# Fitting a helical minibinder to a peptidase M16 domain-containing protein

The site on this gammaproteobacterial peptidase M16 domain-containing protein posed a problem of mixed chemistry. Its strands presented aliphatic side chains among histidines, small polar residues and a lysine, with a phenylalanine on an adjoining loop. A binder had to cover the nonpolar surface without stranding polar groups away from water.

The target sequence: MVKPLNDAQDIHIDFPSKQTHLLIGQTGVNRSHPDFYPLYLGNHIFGGSGLTSILSGEIREKKGLAYSVYSHFSQMQSNGSFTMKLQTKIAQANKARKIAVQTLNNFINNNIDKQKLQDGKDNIIGGFALQTASNANILTYLSIIGFYNLPLDYLDTFTDKIKDISTQDIQNAFAQLINTDKLVIVSVGQKIKNNGK

The starting minibinder, 80 residues long: MKKKSYAIIAEINEALEEIQEAIIKFPSDIILQLLMEAFEEILDSEYDDEEKEALKEVKEKFNNLFKEQLEKLKKEEEEQ

Predicted complex (target, then binder):
Amino acid sequence: MVKPLNDAQDIHIDFPSKQTHLLIGQTGVNRSHPDFYPLYLGNHIFGGSGLTSILSGEIREKKGLAYSVYSHFSQMQSNGSFTMKLQTKIAQANKARKIAVQTLNNFINNNIDKQKLQDGKDNIIGGFALQTASNANILTYLSIIGFYNLPLDYLDTFTDKIKDISTQDIQNAFAQLINTDKLVIVSVGQKIKNNGK
Amino acid sequence: MKKKSYAIIAEINEALEEIQEAIIKFPSDIILQLLMEAFEEILDSEYDDEEKEALKEVKEKFNNLFKEQLEKLKKEEEEQ
Repeated sequence: MVKPLNDAQDIHIDFPSKQTHLLIGQTGVNRSHPDFYPLYLGNHIFGGSGLTSILSGEIREKKGLAYSVYSHFSQMQSNGSFTMKLQTKIAQANKARKIAVQTLNNFINNNIDKQKLQDGKDNIIGGFALQTASNANILTYLSIIGFYNLPLDYLDTFTDKIKDISTQDIQNAFAQLINTDKLVIVSVGQKIKNNGK
Repeated sequence: MKKKSYAIIAEINEALEEIQEAIIKFPSDIILQLLMEAFEEILDSEYDDEEKEALKEVKEKFNNLFKEQLEKLKKEEEEQ
């Protein structure tokens, strides 16, 4: 039975931090979903790959609003989630959250640039090959396969599954799981004081 | 050092009340999760090693608060 999405909420917690910490998220995302690979690659391109991600490009490179910004899927038992996270100057928090939400909405509604798709694939496949080139890492994967009852051919098929993903596969997967009209926004930090009246 | 740490602890204890009120007012798993992530990031990124040591007990209080509330939400879901 599918759990309904929470209504959109916007919560500020007054806290004596040096920056405003913005977290924007939504529950109901389950990583055992049949679109696991499109979601994995899509998040890597969107906000999981650090400085090369779309989210970092829009917020850090173009606007200078944050030094670190990323997105991730979190898997807890029945409560999977998708979260964007960043820290910004107190006065810039409203601008940063608008751009983060706009960037997510644009990612969901538009096809990913084909070069970004290929770069994301190459990055993931290269990282996987490096991880599986070590006997110690292979033993770790075998333990994970046995413990989580994963398919026995997981190591053999992972890169082929990533290679076969289209831009449309990613767009469809994100559009089915994420409703940008029902995002929850939590900001933690100091209030902007209204001086100069 | 101890004087500086006490001032930080006092500020954070005052903020605990706002977080506790938010958890009661907005009893949802996504808000709880985002608050947990925000607090963990603040403790890790805004304080030096000496300050982090002084905040160990506050961190445990927040972790226990979040764990207790998460368990309440899971029980309510299972009873429905």

The structures and outcomes here are all predictions, with no affinity measurements behind them.

At the start, binder helix 2 lay on the strands, helix 1 met target I13 through P16, and helix 3 formed a salt bridge with target K3.

## Trial 1: I30→A

The substitution I30→A ranked lower than the starting design and was dropped. In helix 2, the isoleucine had rested against target N6, G25, Q26, T27 and V184, whereas alanine reached only T27 and V184. Binder A38 also left target V188. A methyl group probably covered too little of this surface.

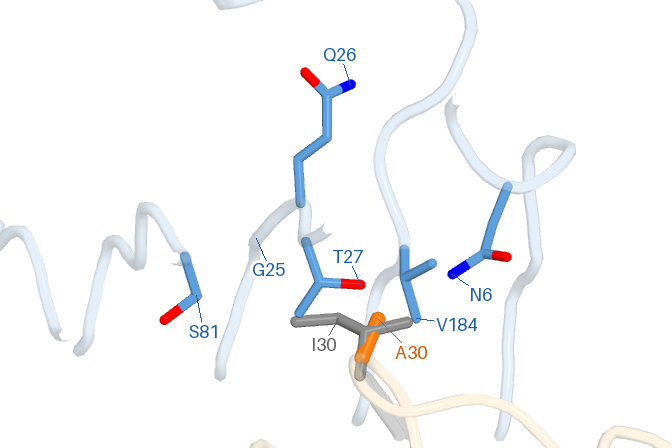
I30→A, with the old side chain in gray, the new one in orange, and target residues including Q26, T27 and V184 in blue. Here and below, any dashes link polar atoms that lie close in one sampled model; only those that persist from model to model count as bonds in the text.

## Trial 2: D29→T

With D29→T, computed binding went up, making this the best design so far. The helix 2 aspartate had only grazed target K3, T27 and N79, and threonine found no lasting partner. Elsewhere, binder I31 gained target Q9 and binder F39 gained target I13 and V188, although binder Q33 lost its hydrogen bond to target S81. The benefit was presumably indirect, perhaps through the seating of the helix.

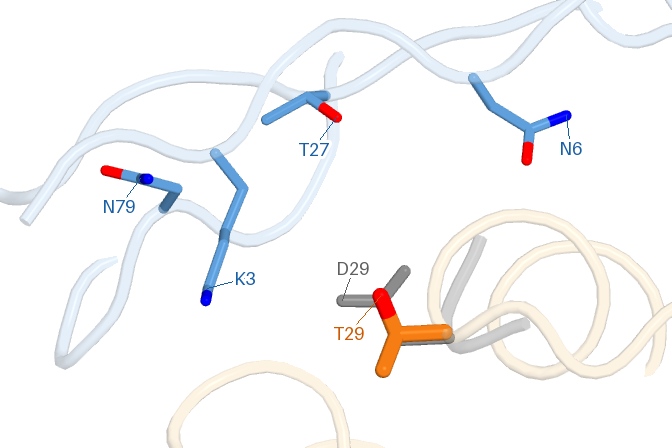
D29→T beside target K3, N6, T27 and N79.

## Trial 3: I31→V

Made on the T29 design, I31→V ranked about the same and was not kept. Shortening this helix 2 side chain gave up target Q9 but preserved packing against target I11 and V184, suggesting that the reach to the glutamine contributed little.

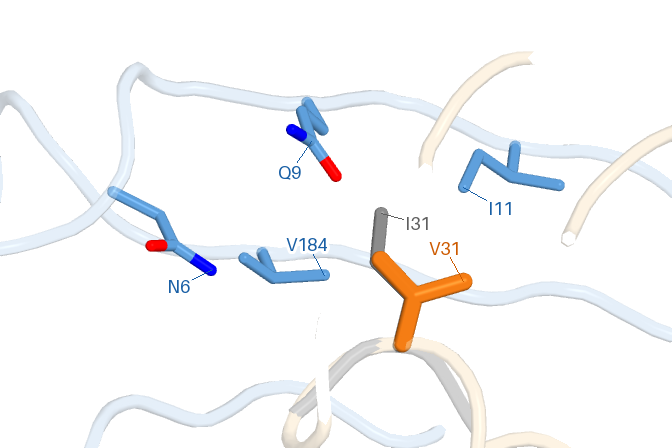
I31→V with target Q9, I11 and V184.

## Trial 4: I30→M

I30→M was inferior by the score, so isoleucine stayed. Methionine retained target Q26, T27 and V184 but not S81, and binder E18 and I19 came away from target I13. Taken with the alanine result, this suggested a preference for compact, branched bulk over a small or flexible side chain.

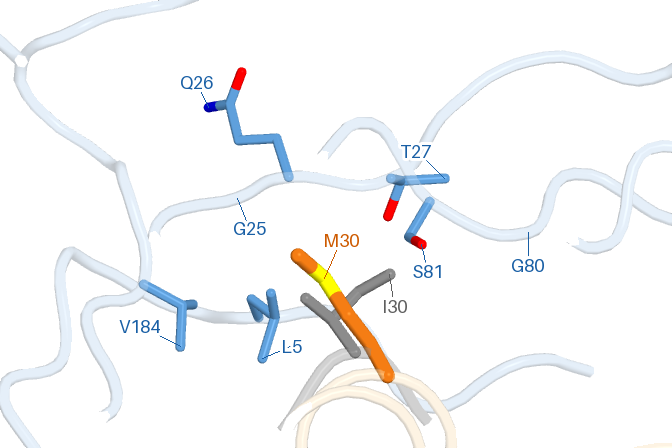
I30→M among target Q26, T27, S81 and V184.

## Trial 5: E46→K

The charge reversal E46→K left computed binding essentially unchanged and was set aside. From helix 2, glutamate had packed against target S17, K18 and H21, hydrogen bonding to H21 and the backbone of K18 and Q19. Lysine held none of these. New contacts, including a hydrogen bond from binder E41 to target H21, may have compensated.

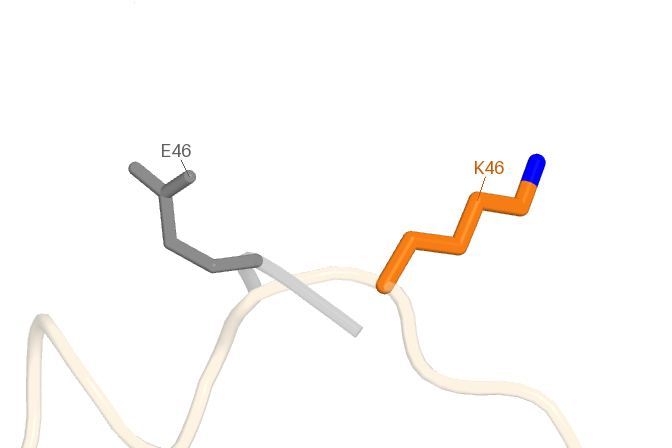
E46→K, with the old binder overlaid on the new pose and no target residue near enough to draw.

## Trial 6: E18→M

E18→M ranked level with the best design so far and was not adopted. In helix 1, methionine still lay against target I13 but lost the hydrogen bond to the backbone of target D14. That bond was apparently worth little, as is common where water competes.

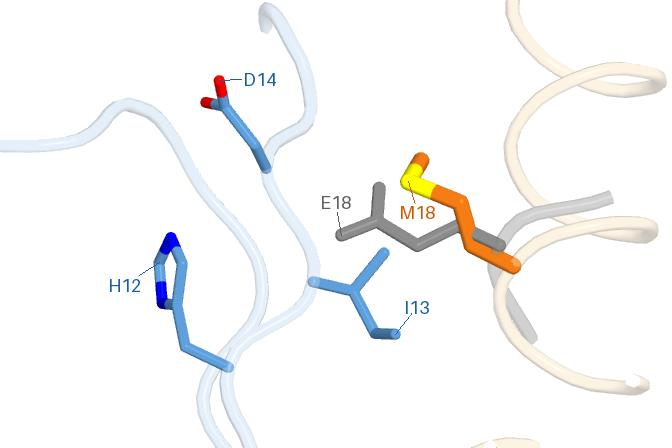
E18→M near target H12, I13 and D14.

## Trial 7: I31→A

The deeper truncation I31→A made no appreciable difference to the ranking, and isoleucine remained. Alanine merely brushed target Q9, I11 and V184, where isoleucine had packed. Helix 1 contacts also rearranged, bringing binder L16 and I19 onto target F15, which may have offset the loss.

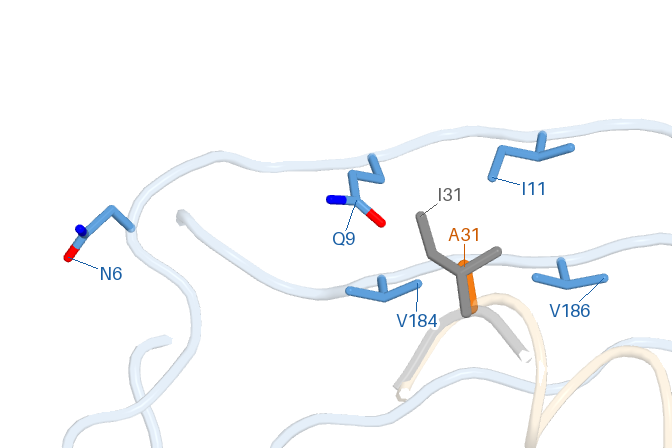
I31→A facing target Q9, I11, V184 and V186.

## Trial 8: I42→V

I42→V was expected to bind about equally well and was not carried forward. Valine met the same target residues from helix 2, namely F15, H21 and V188, although binder I30 lost target T27 and V184. The smaller branched side chain seemed sufficient for this patch.

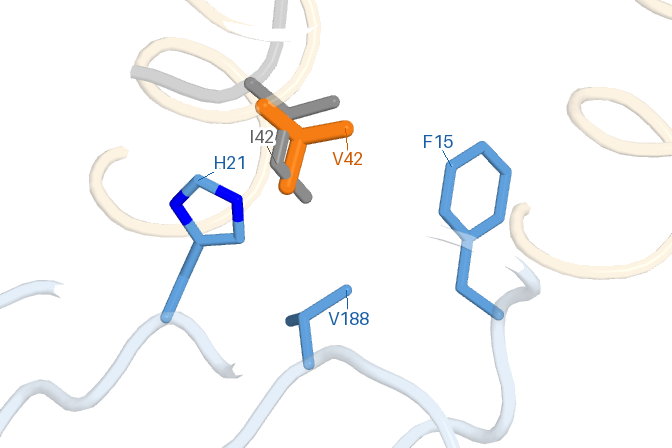
I42→V against target F15, H21 and V188.

## Trial 9: E46→L

Computed binding went down with E46→L, which was discarded. Leucine could not reproduce the glutamate's hydrogen bonds to target K18, Q19 and H21, and made no persistent contact of its own. Since lysine had shed the same contacts without penalty, their loss alone did not explain the result. An exposed nonpolar side chain may have added a cost.

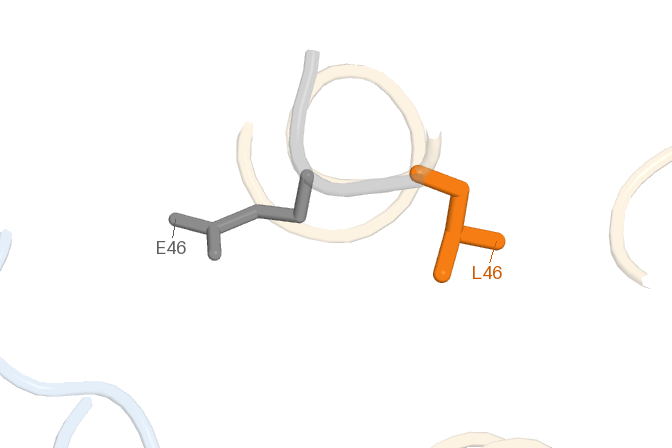
E46→L, with the old binder superposed on the new pose and no target residue within drawing distance.

## Trial 10: E46→D

E46→D ranked lower, leaving glutamate in place. Aspartate kept the charge and the hydrogen bond to target H21, but lost the packing and the bonds to the backbone of target K18 and Q19. It was probably too short to reach that loop, and lacked the compensating contacts seen with lysine.

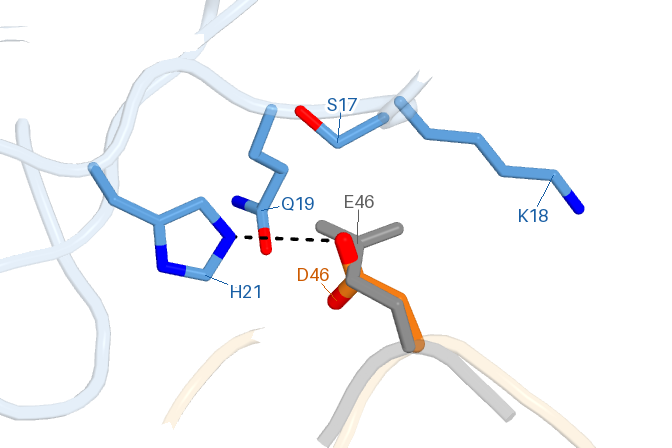
E46→D alongside target S17, K18, Q19 and H21.

## Trial 11: F39→M

By the score, F39→M was roughly equivalent, and phenylalanine was retained. Its ring had extended from helix 2 onto target I13, F15 and V188, while methionine had no stable partner. The binder shifted, losing helix 1 contacts with target F15 and P16 while gaining others, including a hydrogen bond from binder S28 to target T27. The tie may therefore have reflected an alternative pose.

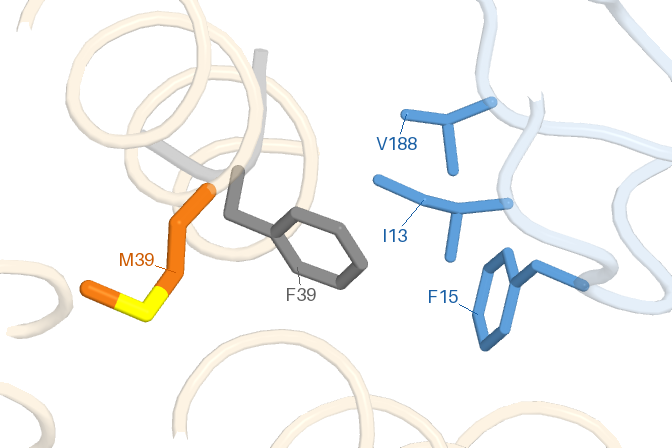
F39→M with target I13, F15 and V188.

## Trial 12: A15→L

A15→L was superior by the score and joined T29 in the best design so far. Both side chains touched target F15 from helix 1, but leucine plausibly buried more of the ring. Binder E11 also gained that phenylalanine, and binder E41 and K74 formed hydrogen bonds to target Q87 and S78, respectively. These gains apparently outweighed losses such as binder I19 leaving target I13.

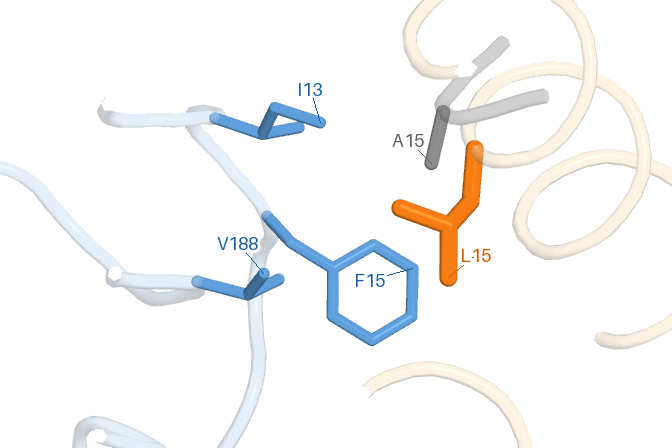
A15→L next to target I13, F15 and V188.

## Trial 13: I31→V

Repeated on the T29/L15 design, I31→V again left the ranking about where it was and was not kept. Valine held target I11 and released target Q9, consistent with the earlier tolerance for smaller residues here.

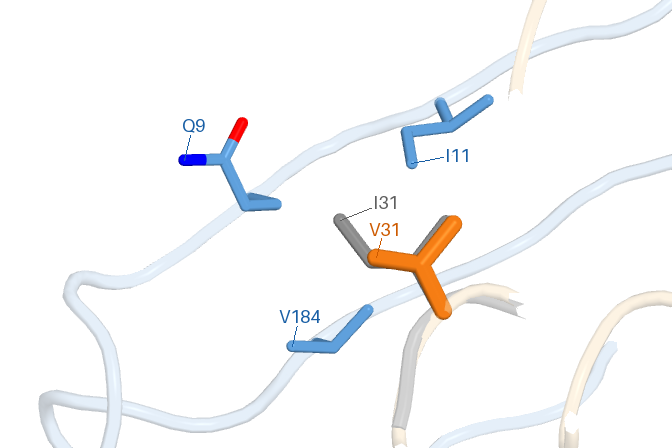
I31→V near target Q9, I11 and V184.

## Trial 14: F66→Y

Computed binding held steady with F66→Y, and the best design so far stood. Neither ring at this helix 3 position engaged the target consistently, so the added hydroxyl had no evident role at the interface.

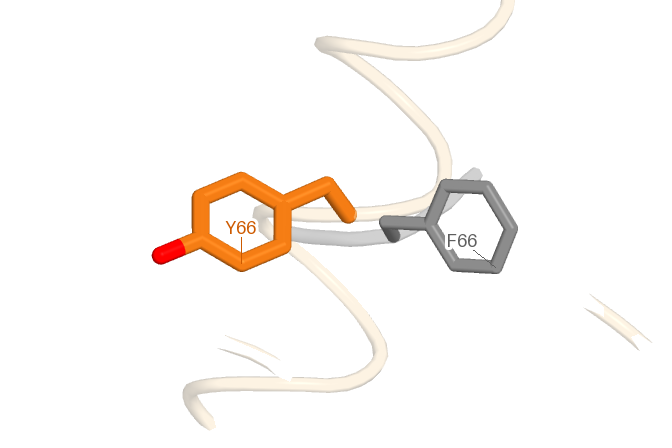
F66→Y, with no target residue close enough to show.

## Trial 15: F26→Y

The F26→Y variant was expected to be a weaker binder and was rejected. The loop phenylalanine had rested on target Q9 and I11, and tyrosine lost both. The pose changed, taking binder E11, I12 and L15 off target F15, while binder E37 gained a salt bridge to target K85. Perhaps the hydroxyl was hard to accommodate in the previous pose.

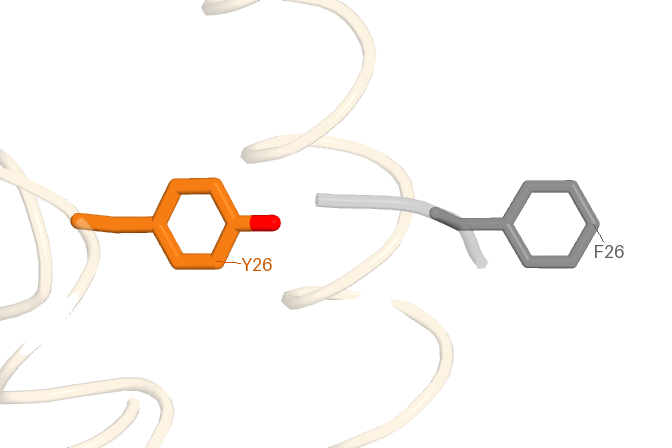
F26→Y, with the old binder laid over the new pose and no target residue near enough to appear.

## Trial 16: E37→L

E37→L ranked below the best design so far and went no further. Leucine preserved helix 2 packing against target L23 and T83 but could not hydrogen bond to target H72 and T83. Covering these polar groups without offering a partner was the likely cost, though binder K74 also lost its bond to target S78.

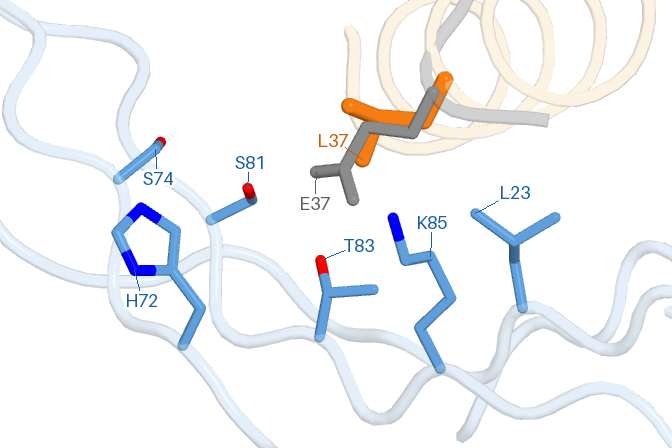
E37→L among target L23, H72, T83 and K85.

## Trial 17: A7→M

A7→M produced no real change in computed binding and was not retained. Alanine had no sustained target contact from this part of helix 1, and the longer methionine found none either.

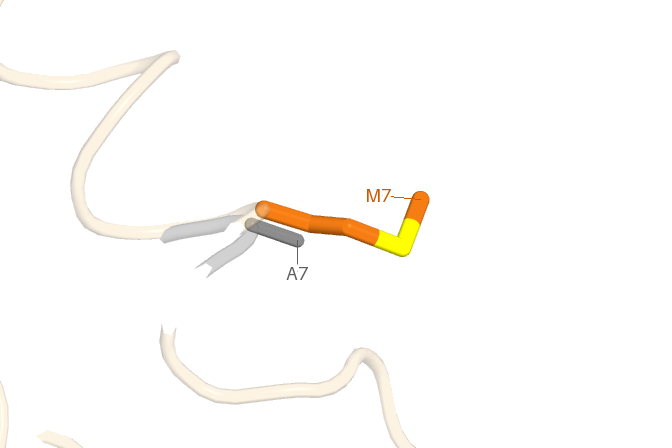
A7→M, with no target residue in drawing range.

## What this target wants from a binder

The best design overall came from trial 12 and carried D29→T/A15→L. It ranked far higher than the start, and its interface was predicted with confidence.

Its sequence: MKKKSYAIIAEINELLEEIQEAIIKFPSTIILQLLMEAFEEILDSEYDDEEKEALKEVKEKFNNLFKEQLEKLKKEEEEQ

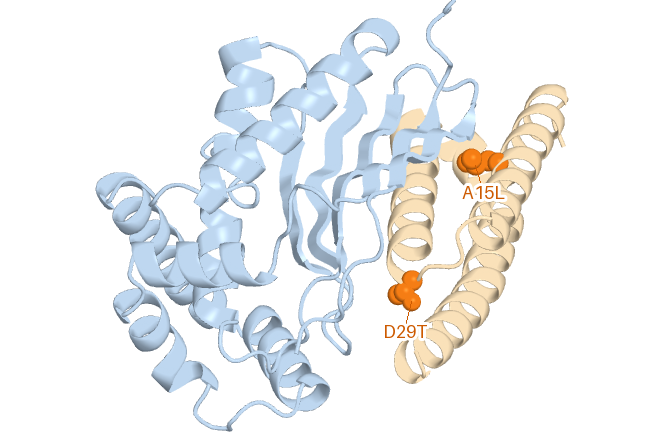
The whole final complex, with the target pale blue, the binder pale orange and the side chains of D29→T/A15→L as orange spheres.

The predictions favored nonpolar cover for target F15, supplied by binder I12, I42 and L15, with leucine preferred to alanine at position 15. Binder L34 and L35, which were never varied, covered target V186. Isoleucine was preferred at binder position 30, phenylalanine at 26 against target Q9 and I11, and threonine over aspartate at 29, apparently for indirect reasons.

The polar surface was met by glutamates. Binder E37 hydrogen bonded to target H72 and T83, the untested binder E41 paired with target K85 and Q87, and binder E46 reached target H21 and the K18 backbone.

On the binder, the predictions argued against alanine or methionine at 30, tyrosine at 26, leucine at 37, and leucine or aspartate at 46, although lysine was tolerated there. Smaller aliphatic residues at 31 and 42, or methionine at 18 and 39, were acceptable but brought no computed gain.